Side-chain swaps in a nanobody designed against a DUF1364 domain-containing protein

The target is a DUF1364 domain-containing protein from Rhodobacterales.

Target sequence: MTIFIQNPALLPKVRSRALLDAAKDMPCTLRIASFLPGGKCSPQPTVVPCHIKSVGKGMGSKSSDLHVAAGCQACHDILDWRDKHGAEYIADRYAAALAWQVVNAIYETQHRWVEAGLIEVPGAEILK

Starting nanobody, numbered sequentially along the chain: QVQLVETGGGLVQAGGSLRLSCATSGFISSLNIMGWYRQAPGKERELVASITGIDIADYADSVKGRFTISRDNAKNTISLEMNSLKPDDTAVYYCNILGPPPGEADNWGQGTQVTVSS

Backbone model:
């Protein structure tokens, strides 16, 4: 009987400067600043690759470059709790929406990498 | 562009109920988070309820326990059932996608007026 849950922080990690550099040219995919009253994304060029943390709080290592979301300053500050009031407002009221939007941001970032040819899926086609 | 049409508003006495409906045209992915917002005169538009693509709902403190958001993917509609209405709930109500892309941030319908009298 095995009751141990795999630690996602132990999964093989991808490192790619090309992926991270491309994320800086994307629009913000997080867009969680708009969950705040009167909130909005920061204007370009504030978008950076935001590594989404794994569930195992770690030894300070970053997650895989596959698990970044392109995020503007305002959204990144919320996600990392540097904007404590914004993060608390959302976490207290819209936790499910926050979690779902982070998943969507990873999906959108990965989709944009595929469109840019930085990730290739053998045998796949892009459906429009 | 997705078009959004809100209906079901009206005048109701305090303690009453209303059911708002939002018809969407164009493609709305099941991954989108949908929400109901409201805006009272002189105030900023605020999110009051949201629903994820797997039907998990969140609510603002001021409406929790009184409002219920629901999603009907077959009809492309989002609903807001409002019970135990208070005069402070008076506002124009709007539906929209949460976290719209920057070019889509101003894509709003006309909204539907809800007025709750004492």
């Amino acid at each position: 009987m095995t009751i141990f849950i795999q630690n996602p922080a132990l999964l093989p990690k991808v490192r790619s400067r090309a992926l991270l550099d491309a994320a800086k040219d994307m629009p913000c995919t997080l867009r969680i600043a708009s969950f705040l009253p009167g909130g909005k994304c920061s204007p370009q060029p504030t978008v950076v690759p935001c590594h989404i943390k794994s569930v195992g709080k770690g030894m300070g290592s970053k997650s895989s470059d596959l698990h970044v979301a392109a995020g503007c300053q305002a959204c990144h500050d919320i996600l990392d709790w540097r904007d404590k009031h914004g993060a608390e407002y959302i976490a207290d009221r819209y936790a499910a929406a926050l979690a779902w939007q982070v998943v969507n941001a990873i999906y959108e970032t990965q989709h944009r990498w595929v469109e840019a040819g930085l990730i290739e899926v053998p045998g796949a086609e892009i459906l429009k | 562009q997705v078009q959004l049409v809100e209906t079901g508003g009206g005048l109701v006495q305090a303690g009453g109920s209303l059911r708002l409906s939002c018809a969407t045209s164009g493609f709305i992915s099941s991954l989108n988070i949908m929400g109901w917002y409201r805006q009272a005169p002189g105030k900023e538009r605020e999110l009051v309820a949201s629903i994820t693509g797997i039907d998990i709902a969140d609510y603002a403190d001021s409406v929790k326990g009184r409002f219920t958001i629901s999603r009907d993917n077959a009809k492309n509609t989002i609903s807001l059932e409002m019970n135990s209405l208070k005069p402070d709930d008076t506002a124009v109500y709007y539906c929209n996608i949460l976290g719209p892309p920057p070019g889509e941030a101003d894509n709003w319908g006309q909204g539907t007026q809800v007025t709750v009298s004492s």

Every structure and outcome here is a computed prediction, and none is a laboratory measurement.

Candidate 1. Under D58E and L98V, predicted affinity falls far below that of the baseline, the best design so far and at this point the starting nanobody. Binder D58, in CDR2, lies against target R93, Y94 and A96 and hydrogen-bonds to the backbone of A96 and A97, while binder L98, in CDR3, rests on target F35. The variant has no reliably modelled bound structure. Glutamate keeps the charge but adds a carbon, which may carry the carboxylate past its backbone partners, although the paired swaps cannot be judged separately.

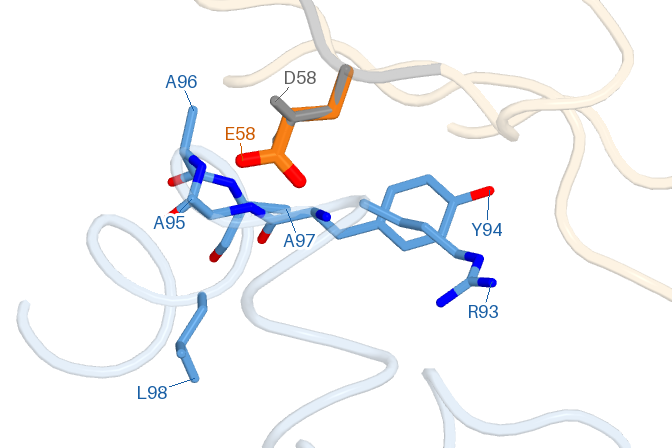
D58E, overlaid on the baseline pose near target R93 to L98, with the old side chain gray, the new one orange and target residues blue. The close-ups each come from a single predicted structure, whose polar contacts are dashed; the discussion ignores those that don't recur across predictions.

Candidate 2. The predicted outcome of G53S and P101L for engagement of the target is a large loss. In the baseline, binder G53 only grazes target W100, and binder P101 only grazes target R31. The variant cannot be placed with confidence, and such slight contacts hardly explain why. Glycine permits unusual backbone angles and proline restricts them, so either swap may reshape its loop.

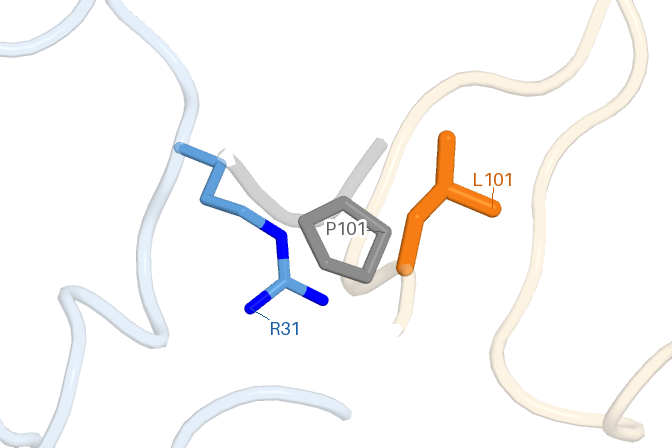
P101L, overlaid on the baseline pose beside target R31.

Candidate 3. The S50R, D58S variant may well bind far less tightly than the baseline, according to the prediction. Binder S50 sits at the edge of contact with target Y94 and A97, and arginine brings a long, charged side chain to what may be a small space. Serine at 58 gives up the carboxylate that engages the target backbone. Either could account for the lack of a credible complex.

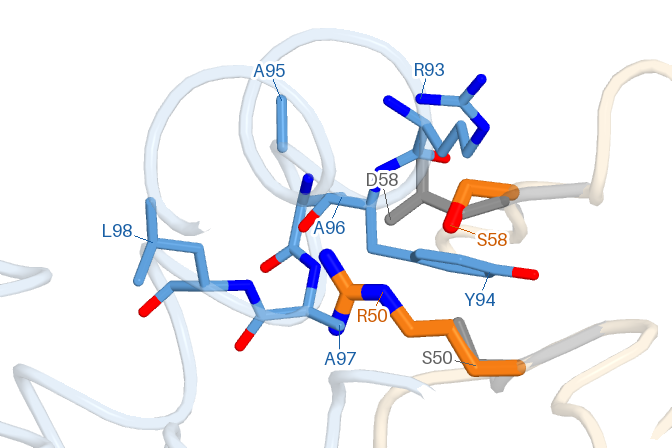
D58S and S50R, overlaid on the baseline pose near target R93 to L98.

Candidate 4. Introducing S50I and I56A into the binding region strongly disfavors predicted binding. Isoleucine adds branched bulk at binder position 50, near target Y94 and A97, while alanine removes most of the side chain with which binder I56 covers target A96. No dependable pose emerges. Crowding at one site and lost nonpolar contact at the other are both plausible causes.

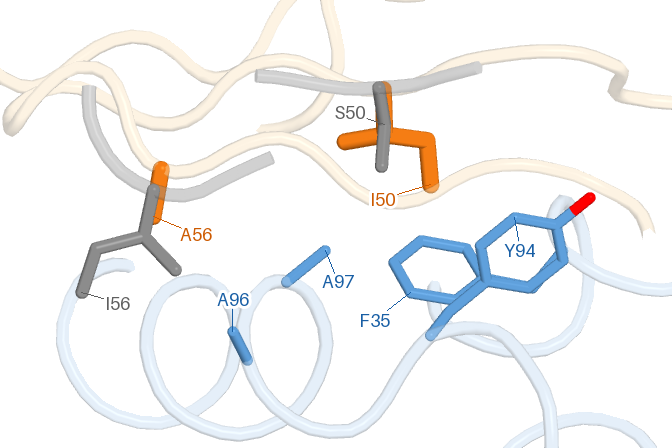
S50I and I56A, with target F35, Y94, A96 and A97.

Candidate 5. Under I54P and G99R, computed affinity drops steeply. In the baseline, binder I54 leans on target W100, and the backbone of binder G99 hydrogen-bonds to target R31. The variant finds no convincing placement. Proline may distort CDR2 and offer the tryptophan less surface, while the new arginine would put a positive charge close to that of R31.

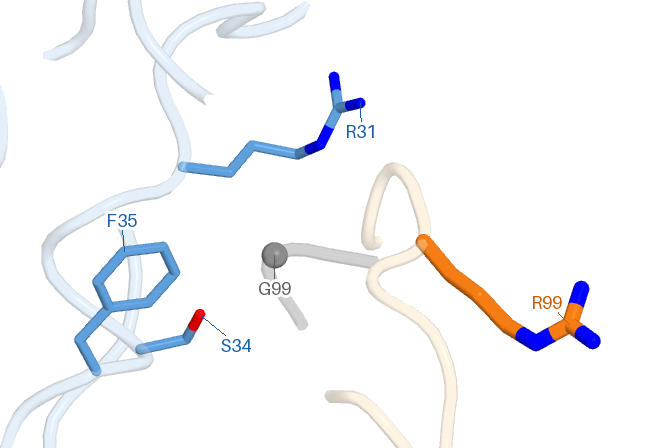
G99R, overlaid on the baseline pose near target R31, S34 and F35.

Candidate 6. For modelled engagement of the target, T52E and P100I bring a severe loss. Binder T52 nestles against target A96 and W100, whereas binder P100 only brushes target R31 and S34. The variant's position on the target is unresolved. A carboxylate would be poorly compensated between a methyl group and an aromatic ring, so T52E is a reasonable suspect, but isoleucine may also disturb CDR3.

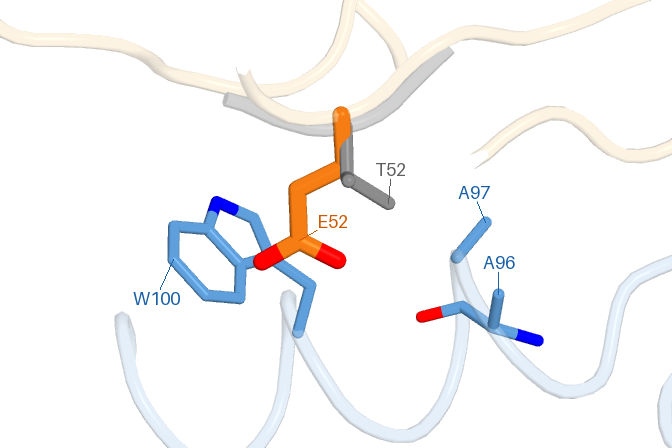
T52E, overlaid on the baseline pose near target A96, A97 and W100.

Candidate 7. The Y59A, G99D variant is expected to bind less tightly than the baseline. Binder position 59 remains in marginal contact with target R93 and Y94. The new D99 lies against target R31 and Q101 and forms a salt bridge with R31 in place of glycine's backbone hydrogen bond, and the backbone of binder L98 gains a hydrogen bond to target S34. Elsewhere, however, target R93 loses its contact with binder D58 and its salt bridge with binder D61. An attractive new ion pair seemingly does not pay for the disruption across the interface.

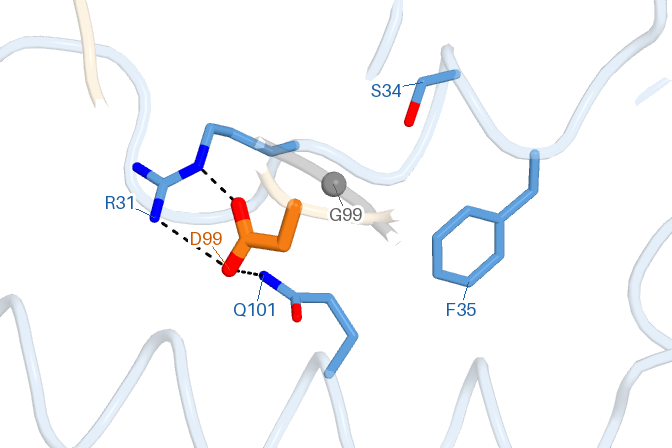
G99D, with target R31, S34, F35 and Q101.

Candidate 8. Together, I54L and P100G favor binding in the prediction. Leucine at binder position 54 keeps the nonpolar contact with target W100. Where proline only skimmed target R31 and S34, the backbone of binder G100 now hydrogen-bonds to R31, and that of neighboring G99 gains a bond to target Q101. Glycine's freedom may let CDR3 settle closer to the target, though leucine could also contribute. Both swaps enter the baseline.

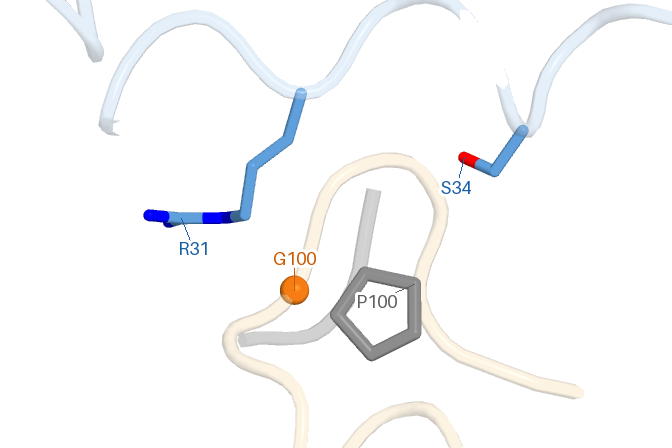
P100G, with target R31 and S34.

Candidate 9. Under I33M and L98V, predicted affinity goes up. Binder I33, in CDR1, contacts target A97, W100 and Q101, whereas methionine keeps A97 and W100 and exchanges Q101 for F35. Binder V98 still meets F35, and binder D58 adds a hydrogen bond to the backbone of target A95. A flexible methionine beside a shorter valine may fit this aromatic surface better. L98V is evidently acceptable here, which turns suspicion in candidate 1 toward D58E. Both swaps are carried forward.

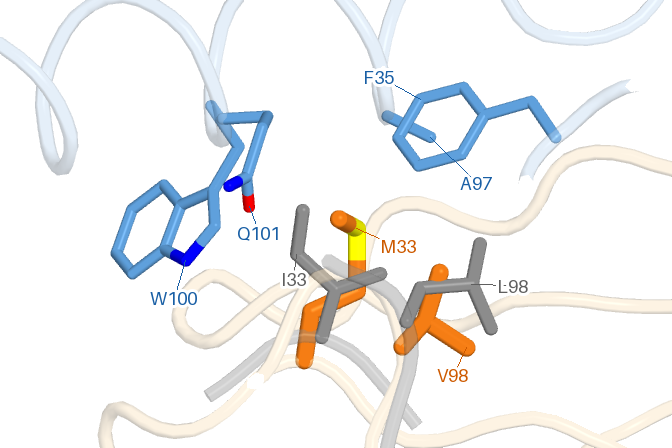
I33M and L98V, with target F35, A97, W100 and Q101.

Candidate 10. The computed result of G53E and G99D is a major loss of engagement. In the baseline, binder G53 lies at the fringe of target W100, and the G99 backbone bonds to target R31 and Q101. The variant yields no trustworthy complex. Replacing these glycines may restrict both loops. D99 still allows a pose in candidate 7, so G53E may be the more disruptive swap, but the background differs too.

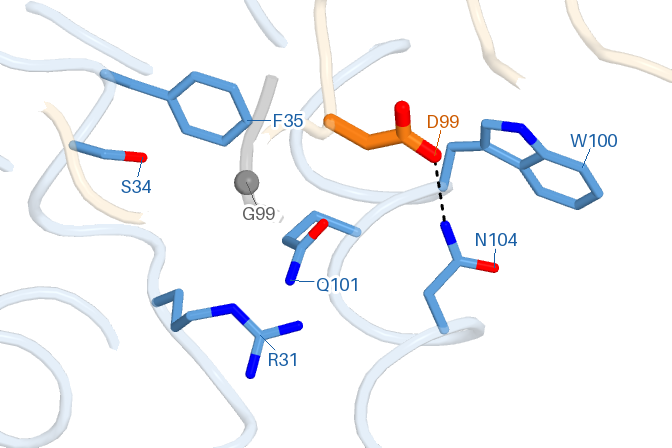
G99D, with target residues including R31, F35, W100 and Q101.

Candidate 11. With G53Y and L54R, the binder is predicted to hold the target much less tightly than the baseline does. Both positions lie by target W100, which G53 scarcely reaches and L54 rests against, and the variant has no well-defined pose. Tyrosine and arginine can each stack on tryptophan, but here they may be too large or wrongly oriented. Serine, glutamate and tyrosine at 53 all accompany large losses, suggesting a need for glycine, although none is tried alone.

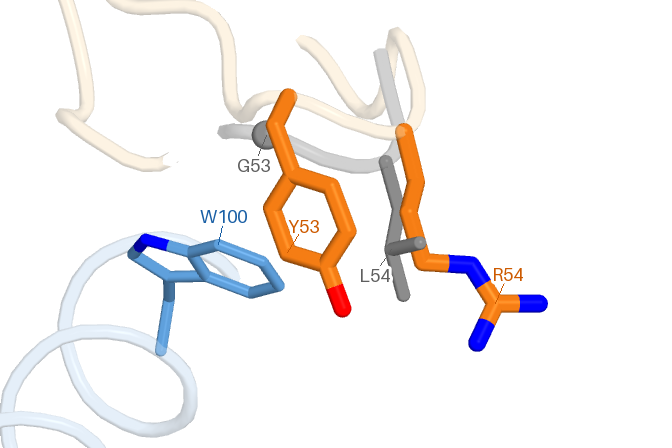
G53Y and L54R, overlaid on the baseline pose beside target W100.

Candidate 12. Placing L31N and S50A in the binding region favors modelled binding. Binder L31 by now touches target W100 only lightly, and asparagine makes no persistent target contact. Binder A50 stays just within reach of target A97 and loses serine's faint contact with Y94. These contacts do not explain the gain. Position 50 may prefer a small nonpolar group, which would also fit the results with arginine and isoleucine. The pair joins the baseline.

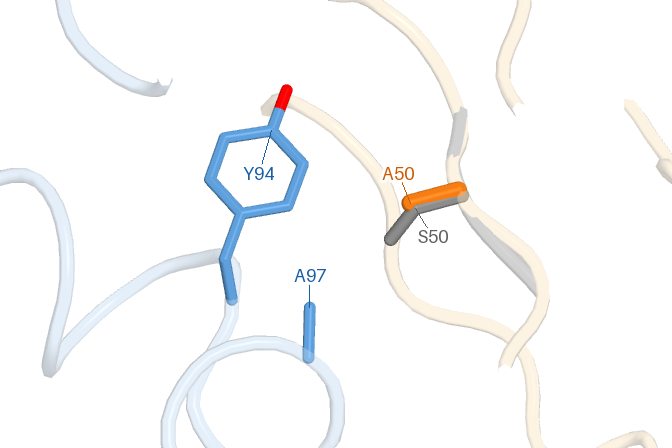
S50A, with target Y94 and A97.

Candidate 13. Under Y59W and G100P, expected affinity goes down sharply. Tryptophan at binder position 59 is as peripheral to target R93 and Y94 as tyrosine is. The restored P100 keeps a backbone hydrogen bond to target R31, binder P102 comes against R31, and the backbone of binder N31 bonds to target W100. However, binder G99 loses its bond to target Q101, the one that appears with P100G. A stiffer CDR3 may be responsible, though these contacts alone hardly account for so large a drop.

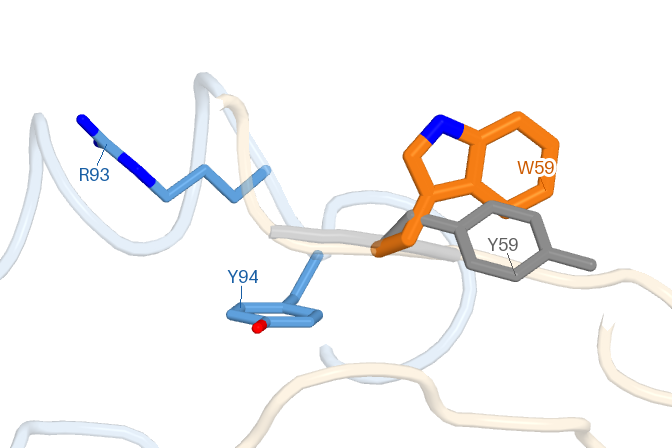
Y59W, with target R93 and Y94.

Candidate 14. The outcome of D58N and G99Y is a heavy loss of predicted engagement. In the baseline, binder D58 bonds to the backbone of target A95, A96 and A97, and binder G99 to target R31 and Q101. No reliable pose is found for the variant. Asparagine nearly matches aspartate in shape but lacks its charge and exchanges an acceptor oxygen for a donor group. Alongside the results with glutamate and serine, this suggests that both length and charge matter at 58, although a bulky tyrosine at 99 could itself be enough.

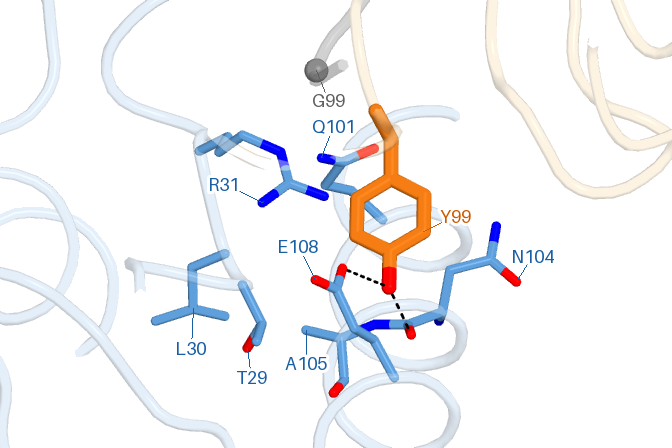
G99Y, with target residues including R31, Q101, N104 and E108.

Candidate 15. In the prediction, the G100E, P102A variant may well bind less tightly than the baseline. Binder E100 retains the backbone hydrogen bond to target R31 but forms no salt bridge with it, and binder A102 only skims target P27 and R31, much as proline skims R31. Binder G99 again loses its bond to target Q101, supporting the inference that glycine at 100 helps position its neighbor.

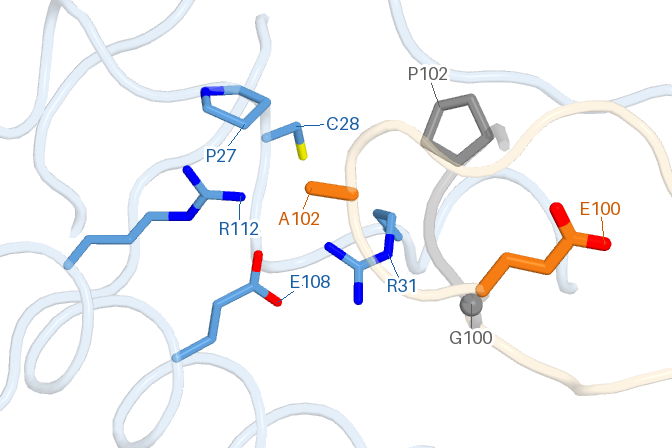
P102A and G100E, with the old binder overlaid on the new pose near target P27, R31, E108 and R112.

The best design overall is candidate 12, which carries L31N, I33M, S50A, I54L, L98V and P100G. Its interface is modelled with confidence, and it is predicted to bind far better than the starting nanobody.

Final sequence: QVQLVETGGGLVQAGGSLRLSCATSGFISSNNMMGWYRQAPGKERELVAAITGLDIADYADSVKGRFTISRDNAKNTISLEMNSLKPDDTAVYYCNIVGGPPGEADNWGQGTQVTVSS

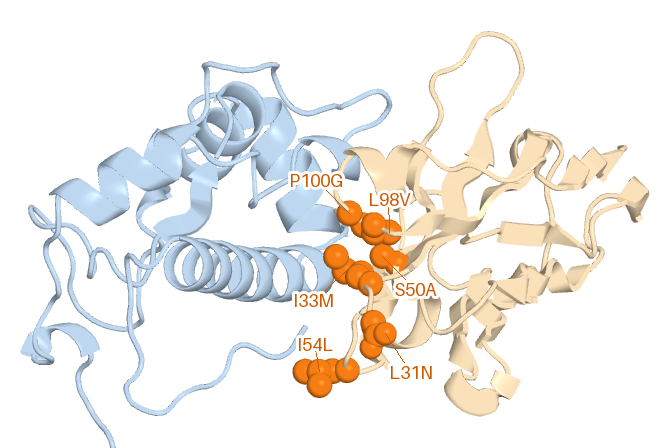
The final complex, with the target pale blue, the binder pale orange and side chains that differ from the start shown as orange spheres.

For this target, the predictions favor mostly nonpolar side chains of moderate size over the helical residues F35, A96, A97 and W100, supplied by binder M33, T52, L54, I56 and V98, with a small alanine at 50. They favor aspartate at binder position 58 to engage the target backbone from A95 to A97. The framework also contributes: binder D61 pairs with target R93, the backbones of binder L47 and A60 bond to target Y94, and binder E44, R45 and E46 meet the target loop at P37 and G38. At target R31 and Q101, the preference is for backbone hydrogen bonds from a glycine pair at binder positions 99 and 100, with binder P101 resting against R31.

The changes to avoid, on these predictions, are replacing binder D58 or the glycines at 53, 99 and 100, adding bulk at 50, putting charge at 52 or 54, and trimming I56. Variants that alter Y59 also fare worse. Because every swap is tried with a partner, these single-position preferences remain inferences.